User: What is the target, and where is the site?

Model: It is FliS, a bacterial flagellar secretion chaperone. The site is helical, with a hydrophobic patch flanked by acidic and basic side chains.

User: The target sequence is: MAFRKKGLASYGEVSIQAGTAYADSVQLIQMLFDGLIDSLSAAEGQVERNEIEAKGQSLSRATRILLGLQGSLDIEKGGEIAANLADLYDYCTRRLMHANLKNDLEAIQEVKRLISEVREAWAQVPELLQQQQVASVG

The starting antibody Fv is: VH: QVQLQESGPGLVKPSETLSLTCAVSGYSISSGVNWGWIRQPPGKGLEWIGSILHSGSTIYNPSLKSRVTISVDTSKNQFSLKLSSVTAADTAVYYCAGLNSGDLTFSNWGQGTLVTVSS VL: QSVLTQPPSVSAAPGQKVTISCSGSSSNIGILFVSWYQQLPGTAPKRLIYDDDLRPSGIPDRFSGSKSGTSATLGITGLQTGDEADYYCGTFDFKIPNVFGGGTKLEIK

How should I read your answers?

Model: All structures and binding effects here come from computer prediction, not experiment. Numbering is sequential along each chain. Binder residues are marked heavy or light; all others are the target's. A script chooses the mutations, applying each to the parent sequence, the best so far.

User: Heavy Ser57, in CDR-H2, grazes target Gln27 and Gln30. Does heavy p.Ser57Gly favour binding or disfavour it?

Model: The prediction favours it, making this the parent sequence. The glycine grazes only Gln27, and heavy Ser101 loses its hydrogen bond to Asp38, so the contacts do not explain the gain.

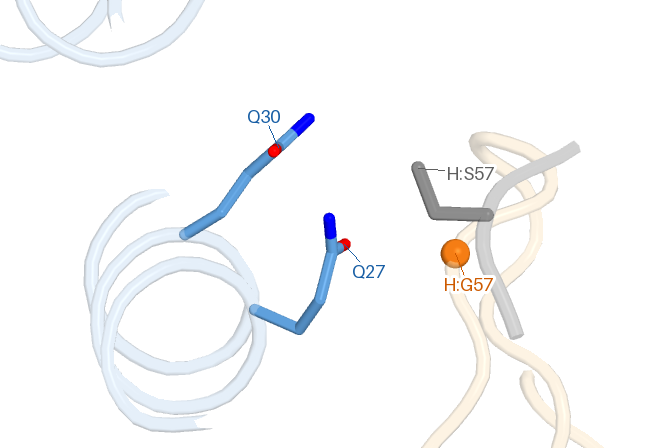
Heavy p.Ser57Gly beside Gln27 and Gln30, with the old side chain gray, the new orange and target residues blue. Each close-up shows one of several predicted models, with close polar atoms joined by dashes; only those that persist from model to model count as bonds in the text.

User: Light Phe33, in CDR-L1, lies against Arg61, Arg64 and Ile65; light Asp93, in CDR-L3, has no lasting contact. Does light p.Phe33Met/p.Asp93Trp compromise recognition?

Model: No, predicted recognition improves, and both join the parent sequence. The methionine keeps the same partners, while the tryptophan has none. Heavy Ser101 regains Asp38, heavy Ile59 reaches Met31 and light Ile31 reaches Leu67, though heavy Leu53 leaves Gln27. Flexible methionine may fit better, but either mutation could be responsible.

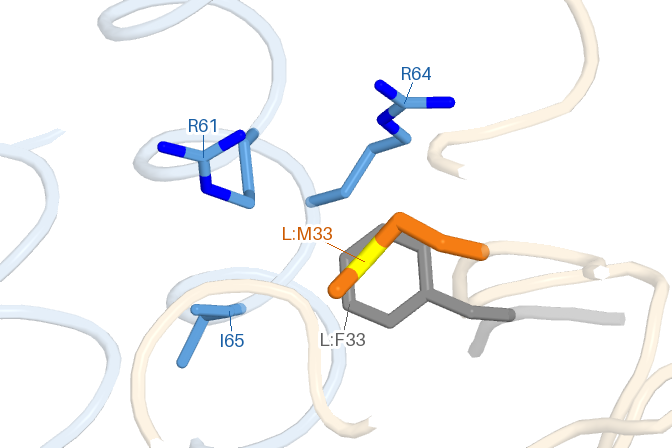
Light p.Phe33Met with Arg61, Arg64 and Ile65.

User: Light Phe94, in CDR-L3, covers target Leu28, Ile29, Leu32, Gly68 and Ser72. What happens to affinity with light p.Phe94Lys?

Model: Predicted affinity falls. The lysine only brushes Asp24, and heavy Lys65 loses its salt bridge to that residue. A charged side chain probably cannot replace the ring on this greasy patch.

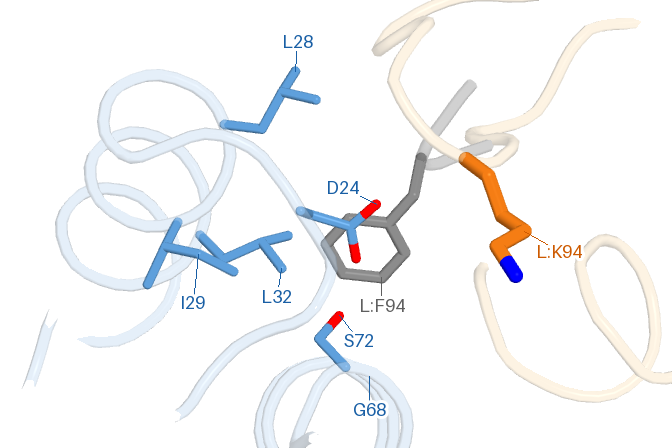
Light p.Phe94Lys with target Asp24, Leu28, Ile29, Leu32, Gly68 and Ser72.

User: Light Asp52, in CDR-L2, forms a salt bridge with Arg64. Does light p.Asp52Arg favour binding?

Model: The model strongly disfavours it and finds no reliable binding arrangement. Replacing an attraction with two facing positive charges is the likely cause.

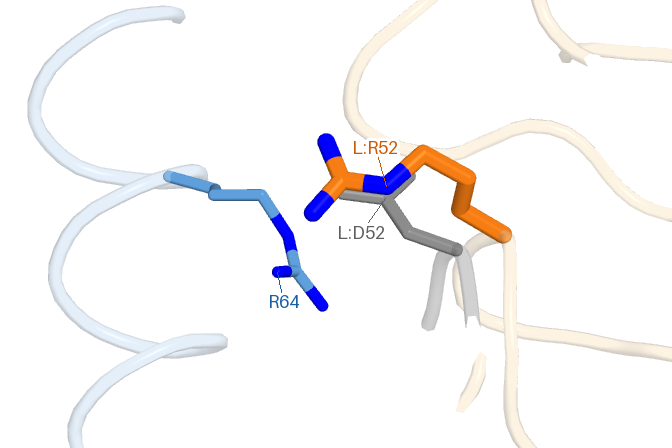
Light p.Asp52Arg with Arg64.

User: Heavy Gly57 grazes Gln27, and light Asp52 pairs with Arg64. Does heavy p.Gly57Thr/light p.Asp52Asn compromise recognition?

Model: Yes, severely in the prediction, with no convincing complex. Asparagine keeps aspartate's size without its charge, again suggesting the salt bridge matters, although the threonine may also crowd its loop.

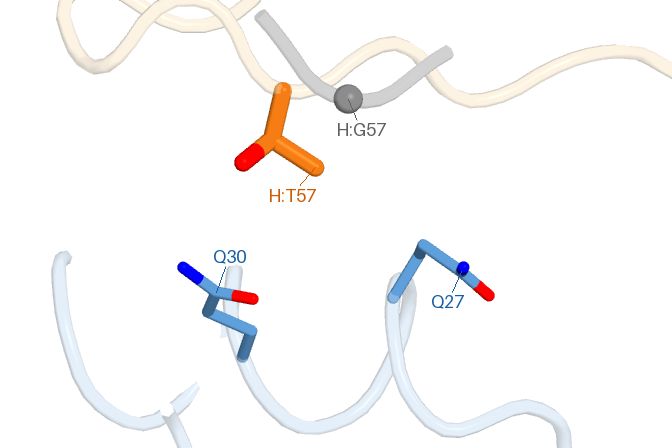
Heavy p.Gly57Thr with Gln27 and Gln30.

User: Heavy Ile59, in CDR-H2, rests on Gln27, Leu28 and Met31, and light Met33 on Arg61, Arg64 and Ile65. What does heavy p.Ile59Tyr/light p.Met33Ser do to affinity?

Model: Computed affinity falls sharply, and the binder's placement becomes uncertain. Tyrosine may be too bulky, serine too short, or both.

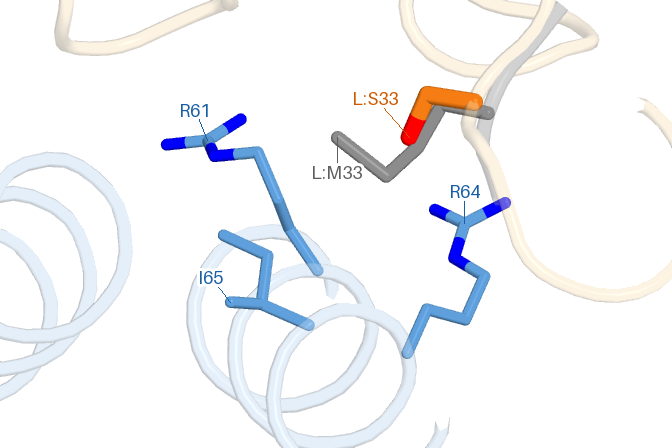
Light p.Met33Ser overlaid on the parent's pose, with Arg61, Arg64 and Ile65.

User: Heavy Gly102, in CDR-H3, skims Gly35, Asp38, Ser39, Arg61 and Ile65; light Asp51, in CDR-L2, pairs with Arg61. Is binding favoured by heavy p.Gly102Ser/light p.Asp51Phe?

Model: It is strongly disfavoured in the model. The serine skims much the same surface, while the phenylalanine leans on Arg61 and Ile65. Other contacts shift, with light Met33 leaving Arg61 and heavy Lys65 leaving Asp24. Nonpolar contact probably cannot repay the lost salt bridge to Arg61.

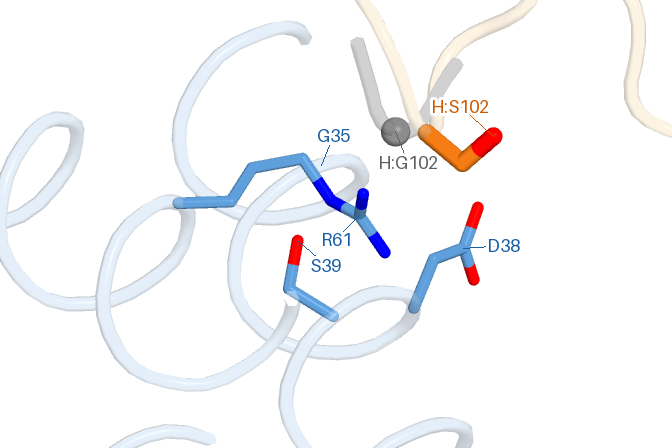
Heavy p.Gly102Ser with Gly35, Asp38, Ser39 and Arg61.

User: Heavy His54, in CDR-H2, just reaches Asp34, and light framework Tyr50 just reaches Arg61. Does heavy p.His54Asn/light p.Tyr50Asp compromise recognition?

Model: Yes, predicted recognition suffers greatly. Neither replacement holds a contact, though heavy Leu53, Gly102 and Leu104 gain some. Losing such faint contacts hardly explains so large a drop.

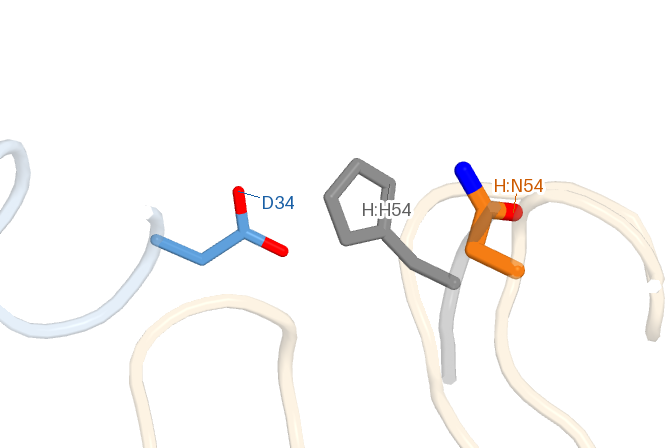
Heavy p.His54Asn with Asp34.

User: Heavy Leu53, in CDR-H2, sits on Met31, and light Asp51 pairs with Arg61. How does affinity respond to heavy p.Leu53Arg/light p.Asp51Arg?

Model: Predicted affinity plunges, and no dependable pose emerges. One arginine would put charge against hydrophobic Met31 and the other would repel Arg61; either could be enough.

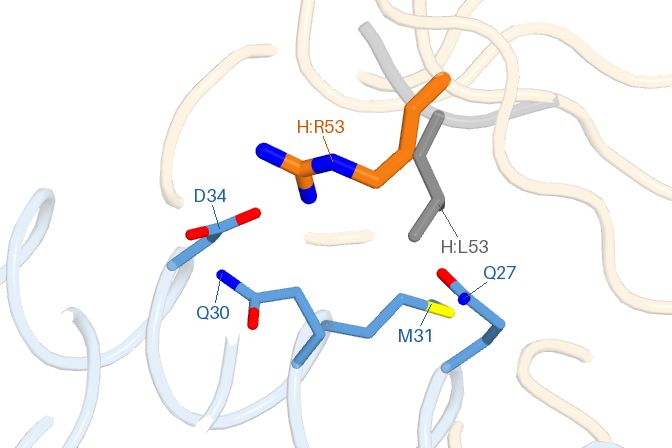
Heavy p.Leu53Arg overlaid on the parent's pose, with Gln27, Gln30, Met31 and Asp34.

User: Heavy His54 grazes Asp34, and heavy Gly102 skims Gly35, Asp38, Ser39, Arg61 and Ile65. Does heavy p.His54Lys/p.Gly102Ser favour binding or disfavour it?

Model: The prediction favours it, and both enter the parent sequence. The lysine lies along Asp34 and forms a salt bridge with Asp38, while the serine keeps glycine's faint contacts. A long, positive side chain plausibly suits this acidic pair, though its effect is not isolated. Serine's acceptance here also points to light p.Asp51Phe as the earlier problem.

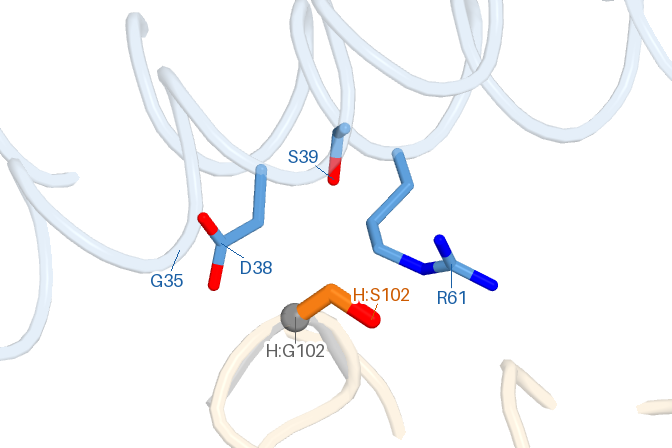
Heavy p.Gly102Ser with Gly35, Asp38, Ser39 and Arg61.

User: Light Met33 meets Arg61, Arg64 and Ile65; light Phe92, in CDR-L3, covers target Leu28 and Leu32. Does light p.Met33Tyr/p.Phe92Ile compromise recognition?

Model: Yes, modelled recognition is much poorer. The tyrosine keeps only Arg61, and the isoleucine merely brushes Leu28 and Met31. Looser packing at both positions probably accounts for it.

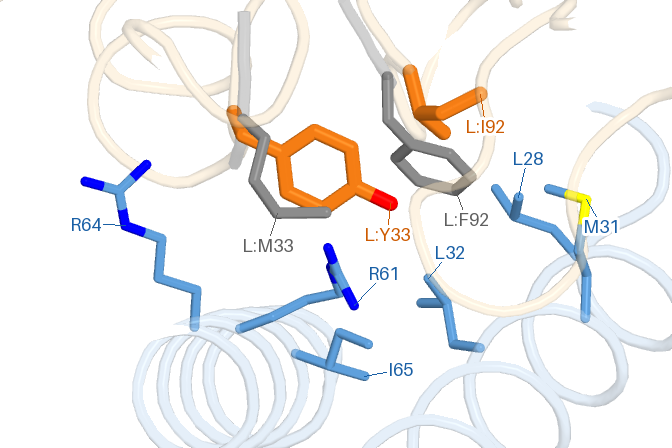
Light p.Met33Tyr/p.Phe92Ile with target Leu28, Met31, Leu32, Arg61, Arg64 and Ile65.

User: Heavy Asn100, in CDR-H3, has no stable contact; light Phe94 covers target Ile29, Leu32 and Ser72. What happens to affinity with heavy p.Asn100Gly/light p.Phe94Lys?

Model: It is predicted to fall. The glycine makes no contact and the lysine only grazes Leu28. Heavy Ser102 gains a hydrogen bond to Arg61 as heavy Asp103 leaves it. The lysine hurt on its own before, so it is the likelier cause.

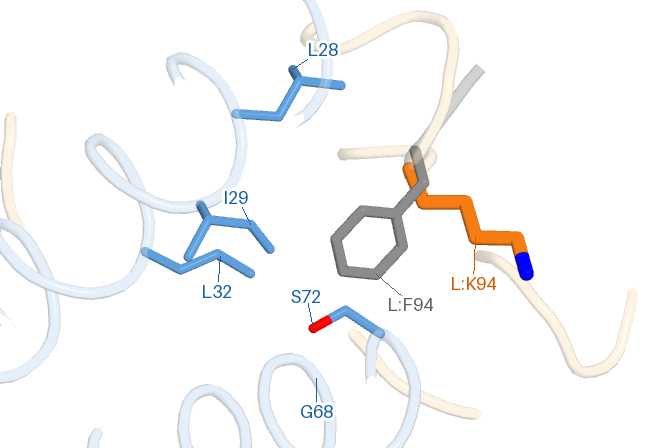
Light p.Phe94Lys with target Leu28, Ile29, Leu32, Gly68 and Ser72.

User: Light Leu32, in CDR-L1, rests on Ile65. Does light p.Leu32Phe favour binding or disfavour it?

Model: Neither, the prediction suggests, so the parent sequence stays. The ring settles on target Leu32 and Gly68 instead, apparently an even trade of hydrophobic contacts.

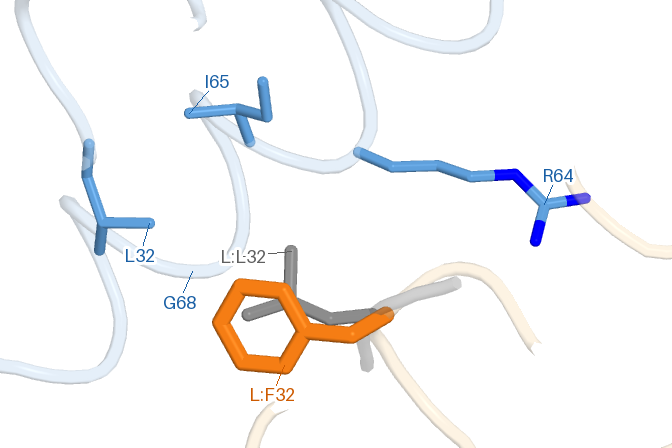
Light p.Leu32Phe with target Leu32, Arg64, Ile65 and Gly68.

User: Light Leu32 meets Ile65, and light Phe92 covers target Leu28 and Leu32. Does light p.Leu32Phe/p.Phe92Leu compromise recognition?

Model: No, predicted recognition is about the same, and neither is kept. The new phenylalanine again meets target Leu32 and Gly68, while the leucine skims target Leu28, Met31 and Leu32. Compared with the previous design, leucine costs little, so light position 92 may not require a ring.

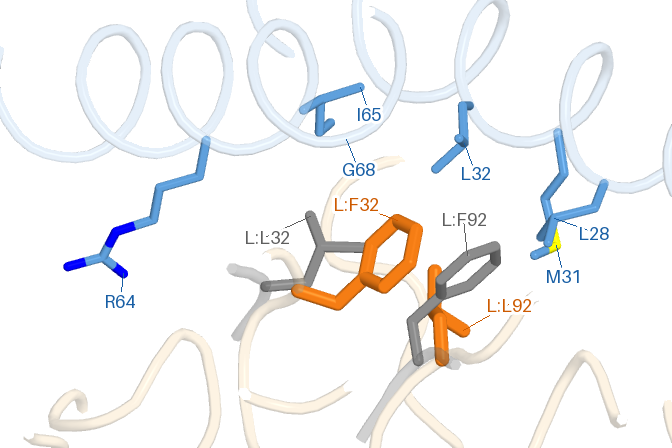
Light p.Leu32Phe/p.Phe92Leu with target Leu28, Met31, Leu32, Arg64, Ile65 and Gly68.

User: Light Tyr50 grazes Arg61, and light Phe92 covers target Leu28 and Leu32. What does light p.Tyr50Arg/p.Phe92His do to affinity?

Model: Expected affinity drops steeply, with no trustworthy pose. The arginine may repel Arg61, and histidine may be too polar for the leucines.

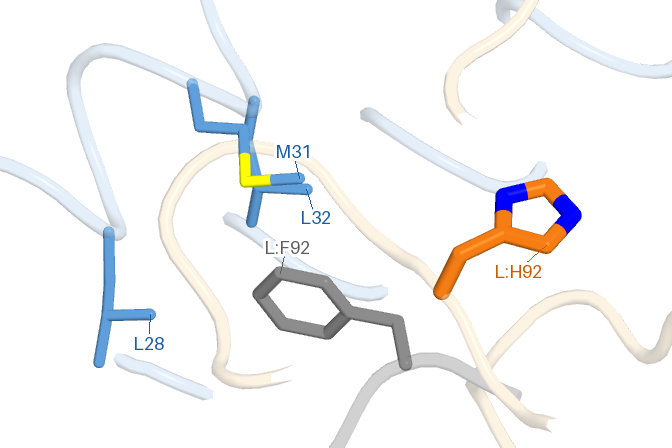
Light p.Phe92His overlaid on the parent's pose, with target Leu28, Met31 and Leu32.

User: Heavy Leu53 sits on Met31, and light Tyr50 grazes Arg61. Does heavy p.Leu53Pro/light p.Tyr50Phe favour binding?

Model: The model disfavours it. Both replacements keep those contacts, but heavy Leu104 loses Met31. Proline may distort its loop, or the missing hydroxyl may matter; the contacts do not settle it.

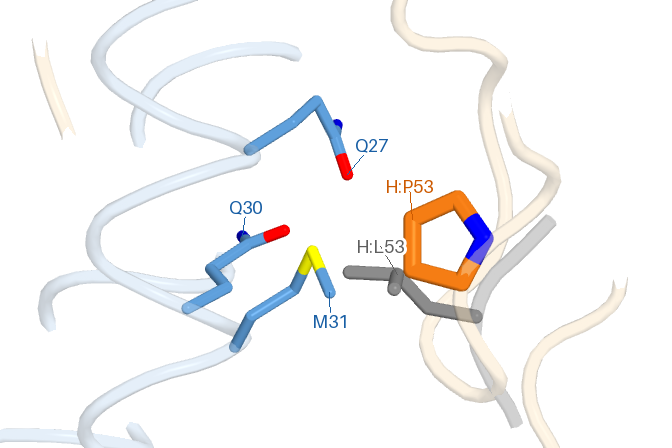
Heavy p.Leu53Pro with Gln27, Gln30 and Met31.

User: In CDR-H3, heavy Leu99 touches Met31, and heavy Ser102 skims Gly35, Asp38, Ser39, Arg61 and Ile65. Does heavy p.Leu99Trp/p.Ser102Leu compromise recognition?

Model: Yes, markedly in the prediction. The tryptophan keeps Met31, and the leucine presses on Asp38, Ser39 and Arg61. Light Asp51 packs closer to Arg61, but heavy Asp103 leaves it, and heavy Lys54 loses both Asp34 and Asp38. The added bulk probably displaces these polar contacts.

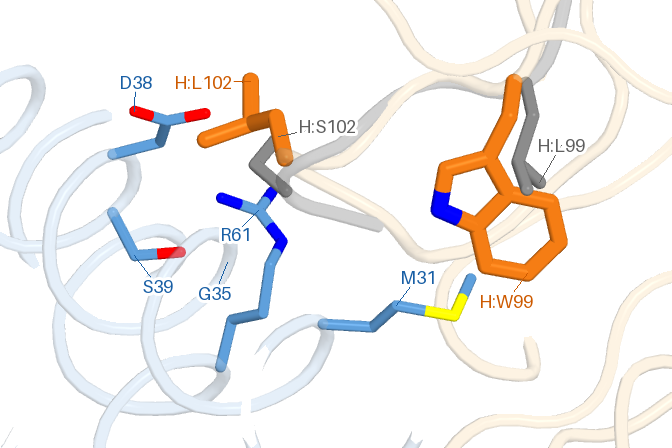
Heavy p.Leu99Trp/p.Ser102Leu with Met31, Gly35, Asp38, Ser39 and Arg61.

User: Which design is best overall?

Model: The one carrying heavy p.His54Lys/p.Ser57Gly/p.Gly102Ser and light p.Phe33Met/p.Asp93Trp. It is predicted to bind far better than the start, with a confidently modelled interface.

Its sequence is: VH: QVQLQESGPGLVKPSETLSLTCAVSGYSISSGVNWGWIRQPPGKGLEWIGSILKSGGTIYNPSLKSRVTISVDTSKNQFSLKLSSVTAADTAVYYCAGLNSSDLTFSNWGQGTLVTVSS VL: QSVLTQPPSVSAAPGQKVTISCSGSSSNIGILMVSWYQQLPGTAPKRLIYDDDLRPSGIPDRFSGSKSGTSATLGITGLQTGDEADYYCGTFWFKIPNVFGGGTKLEIK

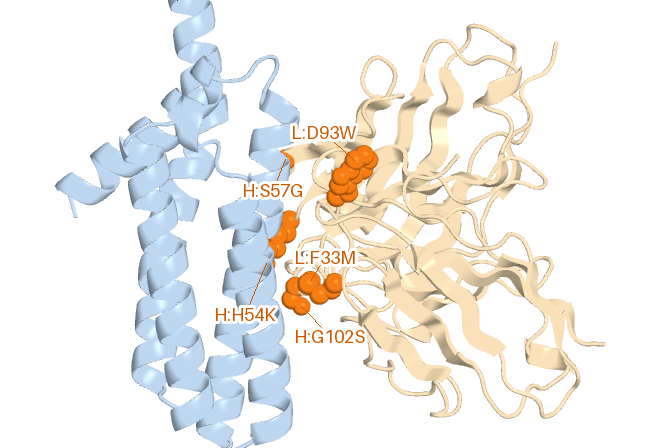
The final complex, with the target pale blue, the binder pale orange and side chains that differ from the start as orange spheres.

User: What does this target want from a binder?

Model: The predictions favour a hydrophobic centre with complementary charges around it. Heavy Leu53, Ile59, Leu99 and Leu104 surround target Met31. Light Phe94 and a phenylalanine or leucine at light 92 cover the patch around target Leu28, Ile29 and Leu32. Light Met33 spans Arg61, Arg64 and Ile65, beside leucine or phenylalanine at light 32.

Around that centre, they favour aspartates at light 51 and 52 for Arg61 and Arg64, and heavy Lys54 and Ser101 for Asp38. Heavy 57 and 102 fare best when small, and every design replacing light Tyr50 fares worse, though many positions are tested only in pairs.

They argue against removing or reversing the charges facing the arginines, putting polar side chains on the hydrophobic patch, and crowding CDR-H3 beside Asp38.